# Changing a minibinder against an HTH cro/C1-type domain-containing protein

The target was an HTH cro/C1-type domain-containing protein from Mycobacteriales.

Target sequence: MADFAARLNKLFETVHPPGRKPHTNAEVAAALTASGHPISKPYLSQLRSGQRTNPSDETVAALAKFFKVKPDYFFNDIYAAKIDHDLELLAQLQGYGLRRLSSRAFDLSEESQNLLTSMAEKLRASEGLPEIPPDGTE

Starting binder: SSSAHLKALVGIVQIFAALRDGENPVEEAEEKLEKYKDAMSPELLEALSSAISKFREAEDSGASDEELKEIIESNFHESLLILQKAMNQ

Every structure and outcome described here was predicted by computation, and none was measured.

## Lys69Arg/Glu73Pro

The starting binder served as the first reference. In its fourth helix, Lys69 formed a salt bridge with target Asp107, and Glu73 hydrogen-bonded to target Ser109 and Ser112. With Lys69Arg/Glu73Pro, computed binding probably went down, and the reference was kept. Arg69 only grazed Asp107, while Pro73 made no hydrogen bonds to the serines. Proline has no polar side chain and tends to distort helices, which may have contributed.

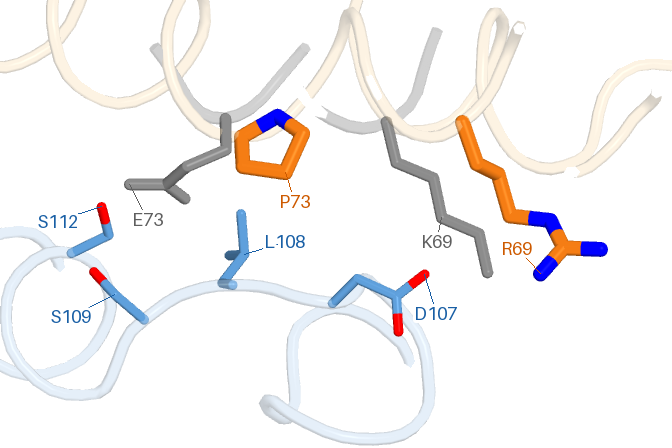
Glu73Pro and Lys69Arg beside target Asp107, Ser109 and Ser112, with old side chains gray, new ones orange and target residues blue. These views use one predicted model apiece and draw its polar contacts as dashes; the text follows the consensus of the predictions, so the two can differ.

## Leu6Val/Phe76Gln/Met87Leu

Leu6, in the binder's first helix, lay against target Leu89 and Leu123. In the fourth helix, Phe76 touched target Leu108 and Ser112, and Met87 touched target Met119, Lys122 and Leu123. Computed binding went down sharply. The mutant could not be placed reliably on the target, so no new contacts could explain the loss.

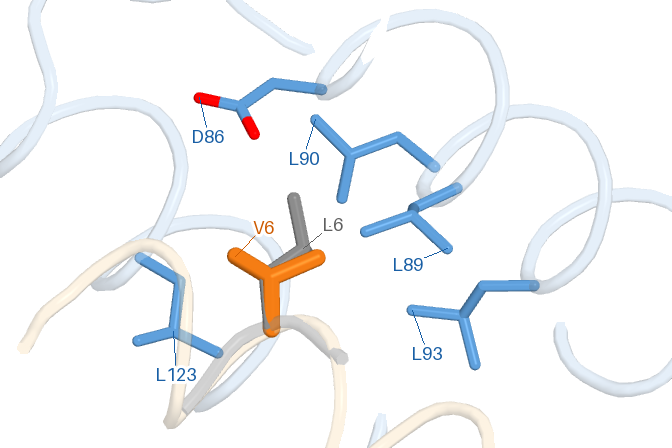
Leu6Val with target Leu89, Leu93 and Leu123.

## Leu6Val/Leu80Val

This mutant shortened both Leu6 and Leu80, a fourth-helix residue that rested on target Leu115, Leu116 and Met119. Again, computed binding went far down, and no dependable complex emerged. Valine has less reach than leucine and favors helices less, so it may have underfilled this hydrophobic surface at either position.

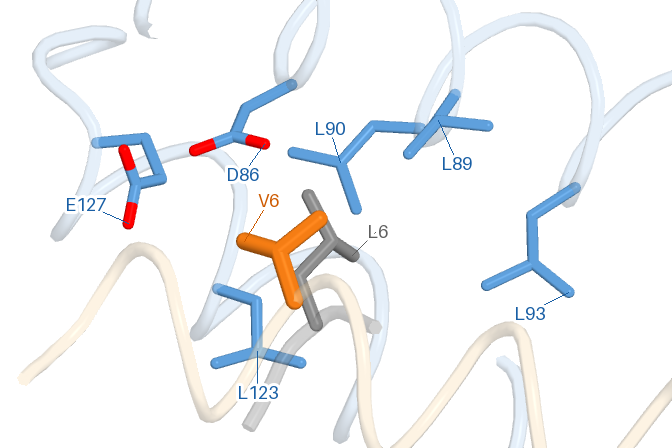
Leu6Val near target Leu89, Leu123 and Glu127.

## Leu6Val/Lys7Gln/Leu81Lys/Leu83Val

Alongside binder Leu6, Lys7 just brushed target Leu89. In the fourth helix, Leu81 touched target Leu115 and Leu83 touched target Met119. Changing all four sent computed binding down.

Val6 kept target Leu123 but exchanged Leu89 for Leu90, Gln7 hydrogen-bonded to target Asp86, and Val83 stayed on Met119. Lys81 hardly reached Leu115, and binder Gln14 lost its hydrogen bond to target Gln92. These losses perhaps outweighed the new bond.

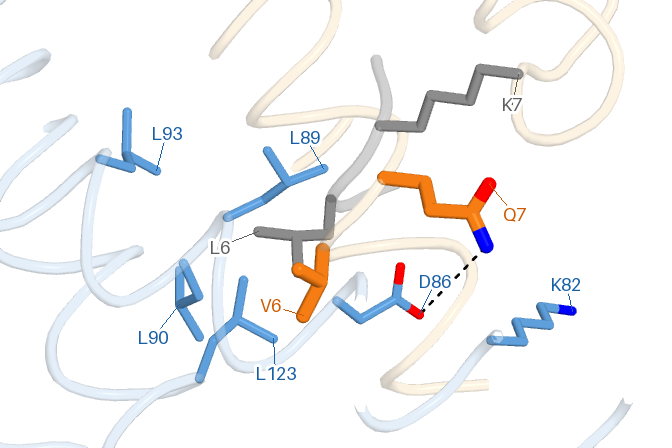
Leu6Val and Lys7Gln with target Asp86, Leu89, Leu90 and Leu123.

## Gln14Leu/Lys69Tyr/Met87His

Besides its bond to target Gln92, binder Gln14 leaned on target Tyr96. It was changed together with Lys69, the partner of target Asp107, and Met87, which spanned target Met119, Lys122 and Leu123. Computed binding went down, so the starting binder remained the reference.

Leu14 kept only Tyr96, Tyr69 could not form the salt bridge, and His87 kept only Leu123. Each position gave something up, and any could have been responsible.

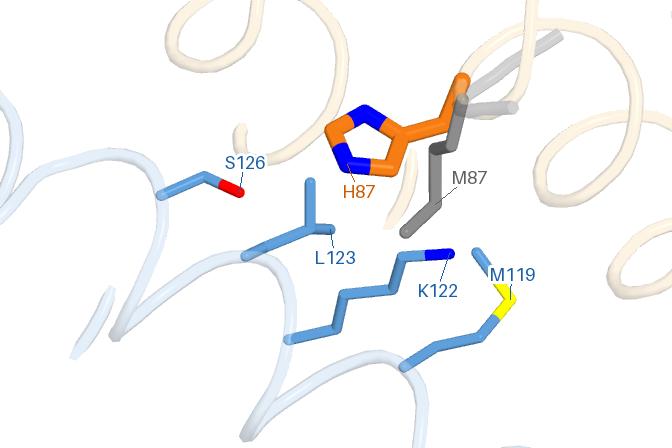
Met87His beside target Met119, Lys122 and Leu123.

## Ser2Glu/Val13Ile/Ala17Met

Along the binder's first helix, Ser2 touched target Glu127, Val13 sat against target Tyr96 and Leu116, and Ala17 skimmed Tyr96. This mutant took computed binding a long way down and left the binder's position uncertain. Repulsion between Glu2 and Glu127, or crowding near Tyr96, was possible, but neither could be confirmed.

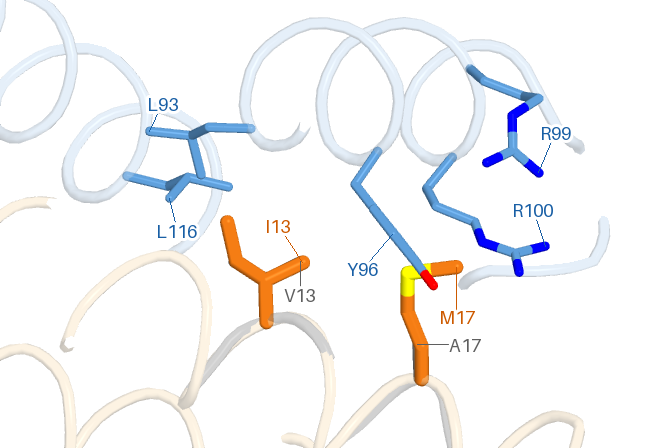
Val13Ile and Ala17Met, overlaid on the reference pose, near target Leu93, Tyr96 and Leu116.

## Ser3Ala/Arg20Gly/Glu73Ala/Leu83Phe

Binder Ser3 hydrogen-bonded to target Asp86 and Glu127, Arg20 to the backbone of target Ala105, and Glu73 to target Ser109 and Ser112. Leu83 lay on target Met119. When all four were replaced, computed binding went down steeply, with no trustworthy arrangement of the two chains. Removing polar side chains at widely separated sites may have been too much at once.

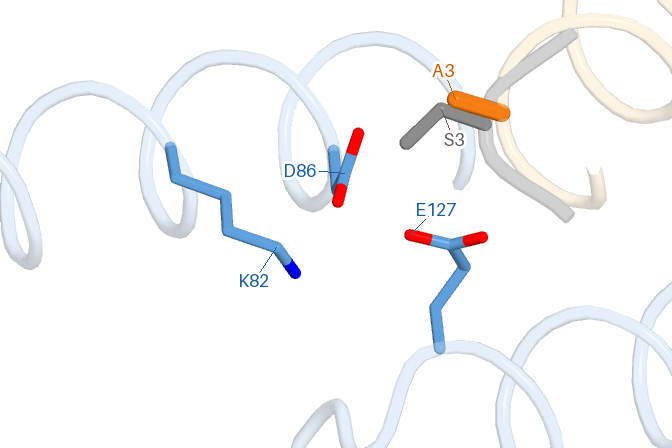
Ser3Ala with target Lys82, Asp86 and Glu127.

## Lys7Glu/Leu83Gln/Gln84Asn

Binder Lys7 had only a marginal contact with target Leu89, while Leu83 and Gln84 both touched target Met119. Computed binding went up, and this mutant became the reference.

Glu7 hydrogen-bonded to target His85 and settled against Leu89. Gln83 and Asn84 both retained Met119, suggesting that polar side chains could serve there. Elsewhere, binder Lys69 gained target Phe106, although binder Leu9 lost target Leu116 and Ala120. The new bond to His85 was a plausible source of the gain, but Glu7 was never tested alone.

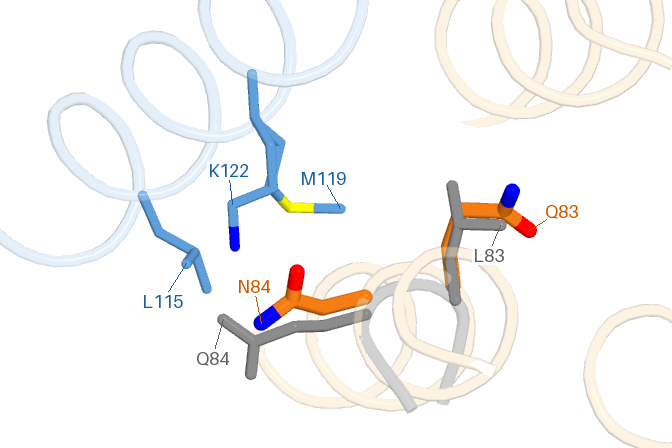
Gln84Asn and Leu83Gln around target Leu115, Met119 and Lys122.

## Ser3Glu/Glu7Ile/Leu9Val

In the new reference, Ser3 bonded to target Asp86, Glu7 bonded to target His85, and Leu9 touched target Leu93 and Met119. A large fall in computed binding followed these changes, and the complex could not be modelled with confidence. Glu3 might have repelled Asp86, Ile7 had no side-chain group to bond with His85, and Val9 offered less reach.

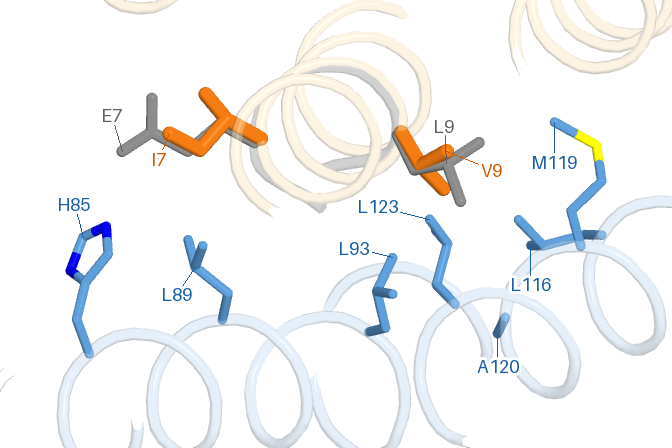
Leu9Val and Glu7Ile with target His85, Leu89, Leu93 and Met119.

## Leu80Ile/Gln83Leu

Binder Leu80 touched target Ser112, Leu115, Leu116 and Met119, and Gln83 shared Met119. Swapping the former for its isomer and restoring leucine at the latter brought computed binding down.

Ile80 lost Leu116, while Leu83 still touched Met119. Contacts recovered elsewhere, including binder Leu9 with Leu116, did not compensate. Branching close to the backbone may have suited position 80 poorly, as the earlier valine also suggested, though the reversal at 83 could have contributed.

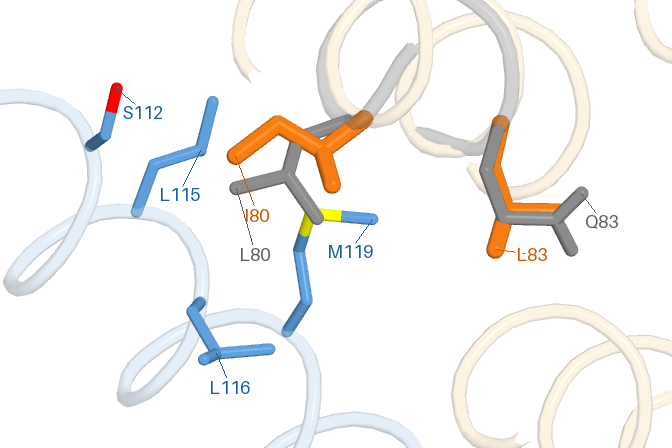
Leu80Ile and Gln83Leu against target Ser112, Leu115, Leu116 and Met119.

## Glu57Asp/Glu73Arg

Glu57, in the binder's third helix, had no lasting contact with the target, whereas Glu73 bonded to target Ser109 and Ser112. Computed binding stayed about level, and the reference was retained.

Asp57 remained out of contact. Arg73 gave up the serines but formed a salt bridge with target Asp107 and a hydrogen bond to its backbone. One polar attachment apparently replaced another, which neither proline nor alanine could have provided.

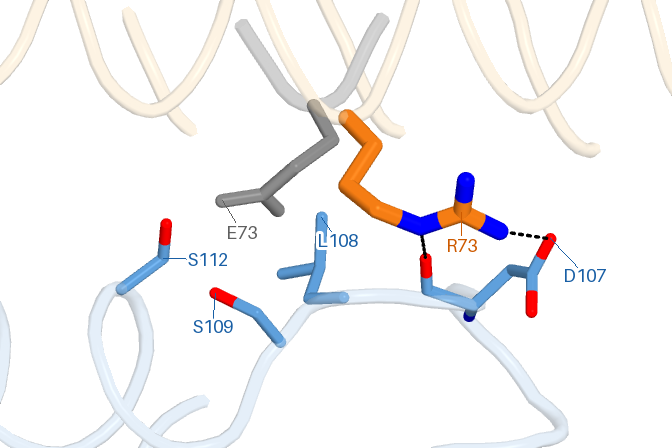
Glu73Arg with target Asp107, Leu108, Ser109 and Ser112.

## Val13Met/Phe76Thr

Binder Val13 touched target Tyr96 and Leu116, while Phe76, on the fourth helix, touched target Leu108 and Ser112. With one enlarged and the other reduced, computed binding went up, and both changes were carried forward into a new reference.

Met13 kept its predecessor's partners and also reached Leu108. Thr76 retained Leu108 but released Ser112. The changes may have been complementary, with the long, flexible methionine using room freed by removal of the ring.

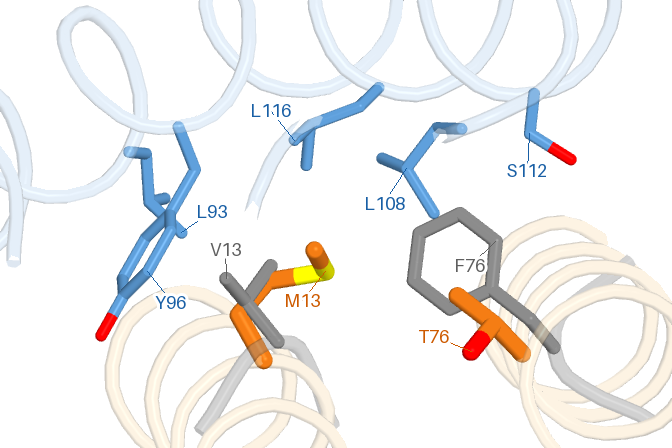
Val13Met and Phe76Thr with target Tyr96, Leu108, Ser112 and Leu116.

## Leu6Phe/Thr76Phe

Binder Leu6 now touched target Asp86, Leu89 and Leu123, and Thr76 touched target Leu108. Phenylalanine at both positions drove computed binding far down.

Both rings nevertheless made broad contact. Phe6 spread across target Leu89, Leu90, Leu93, Leu123 and Glu127, and Phe76 met target Phe106, Leu108 and Ser112. Binder Met13, however, lost target Tyr96. Crowding may have displaced it, although the contacts did not fully explain so large a loss. Touching more of the target did not guarantee a better fit.

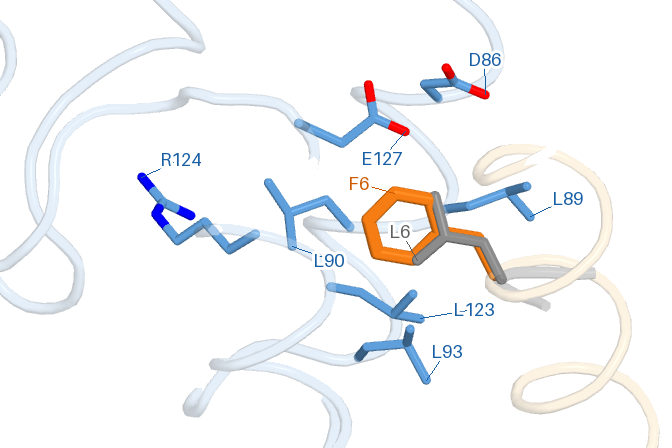
Leu6Phe among target Leu89, Leu90, Leu93, Leu123 and Glu127.

## Leu6Ile/Met13Trp/His77Thr/Asn84Leu

Binder Leu6 and Met13 occupied the target's hydrophobic surface, near Leu89 and Tyr96 respectively. His77 bonded to target Ser112 and touched Glu111, and Asn84 touched target Met119. Computed binding went down heavily, and the mutant found no well-defined position. Tryptophan may have been too bulky for a space that suited methionine, but the other changes were not excluded.

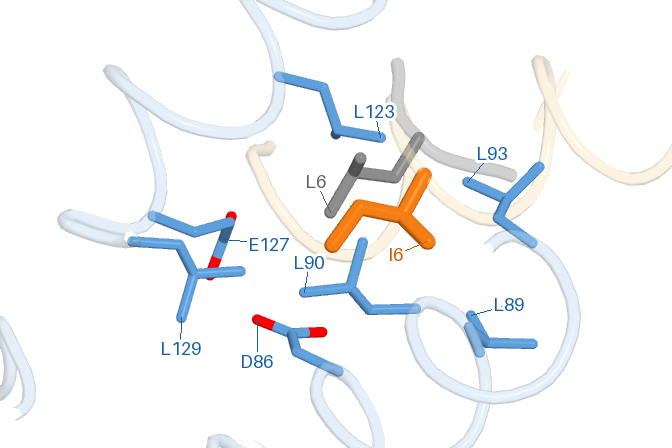
Leu6Ile near target Asp86, Leu89 and Leu123.

## Leu6Arg/Arg20Lys/Leu81Ile/Asn88Ile

Binder Leu6 lay against target Leu89 and Leu123, and Arg20 lay close to the like-charged target Arg104. Leu81 touched target Leu115, and Asn88 hydrogen-bonded to target Lys122. Here too, computed binding went far down, without a credible complex to inspect. Placing a charged arginine among leucines was a likely cost, and Ile88 could not replace the asparagine's hydrogen bond.

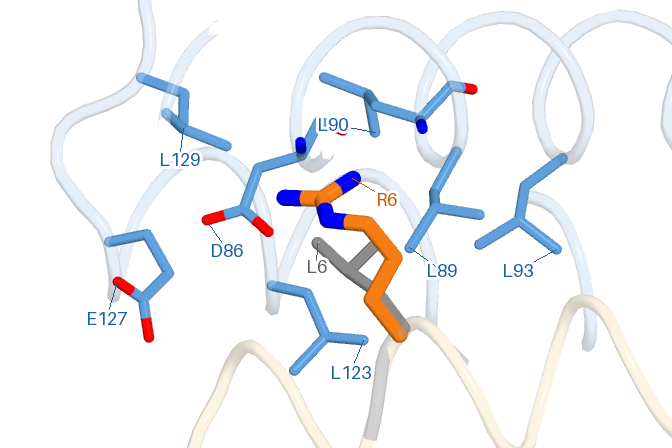
Leu6Arg, overlaid on the reference pose, among target Leu89, Leu90, Leu93 and Leu123.

## Arg20Gly/Asn24Glu/Leu68Lys/Ile72Asn

Binder Arg20 still abutted target Arg104. Asn24, in a binder loop, and Leu68 and Ile72, in the fourth helix, had no persistent target contacts. Computed binding went up, making this mutant the reference.

Gly20 formed backbone hydrogen bonds with target Ser103 and Ala105. Lys68 rested on Ala105, and Asn72 bonded to its backbone while touching target Phe106. Glu24 stayed out of contact. Binder Phe16, Asp21 and Asp65 also gained contacts with target Phe106, Ser103 and Arg104, respectively.

Removing the arginine probably relieved repulsion and let this target loop approach. Yet Arg20Gly had also appeared in a mutant that fared much worse, so the gain could be credited only to the combination.

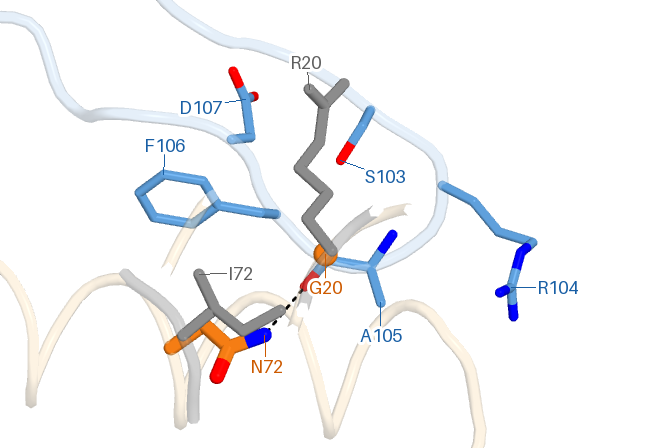
Arg20Gly and Ile72Asn beside target Ser103, Arg104, Ala105 and Phe106.

## The resulting design

The best design carried Lys7Glu/Val13Met/Arg20Gly/Asn24Glu/Leu68Lys/Ile72Asn/Phe76Thr/Leu83Gln/Gln84Asn. Its computed binding was far above that of the starting binder, and its interface was predicted with confidence.

Final binder: SSSAHLEALVGIMQIFAALGDGEEPVEEAEEKLEKYKDAMSPELLEALSSAISKFREAEDSGASDEEKKEINESNTHESLLIQNKAMNQ

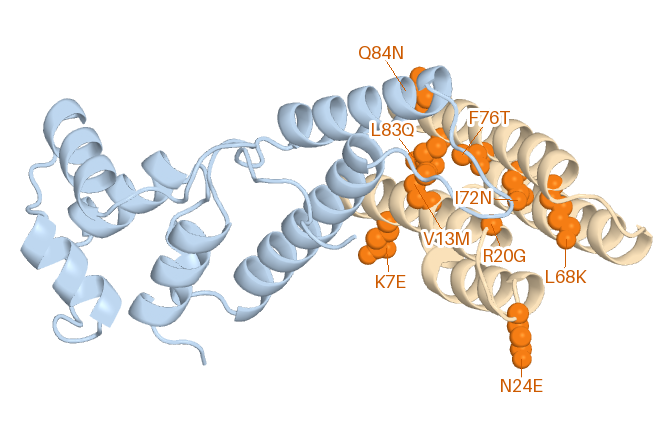
The final complex, with the target pale blue, the binder pale orange and side chains that differ from the start as orange spheres.

## What the predictions favored

The predictions favored a hydrophobic core on the binder's first and fourth helices. Binder Leu6, Leu9, Val10, Met13, Leu80, Leu81 and Met87 covered target Leu89, Leu93, Tyr96, Leu115, Leu116, Met119 and Leu123. Leucine was preferred at 6 and 80, and flexible methionine at 13 paired well with a small threonine at 76.

Polar side chains suited the rim. Binder Ser3, Glu7, Gln14, His77 and Asn88 bonded to target Asp86, His85, Gln92, Ser112 and Lys122, respectively. Position 73 accepted glutamate or arginine, and 83 and 84 accepted amides. The target loop from Ser103 to Phe106 was best met by glycine at 20, a hydrogen-bonding asparagine at 72 and the acidic Asp65 opposite Arg104.

The predictions argued against valine or isoleucine in place of the core leucines, a ring or charge at 6, tryptophan at 13, proline at 73, and like charges facing each other. Because every mutant combined changes, these preferences remained inferences about individual positions.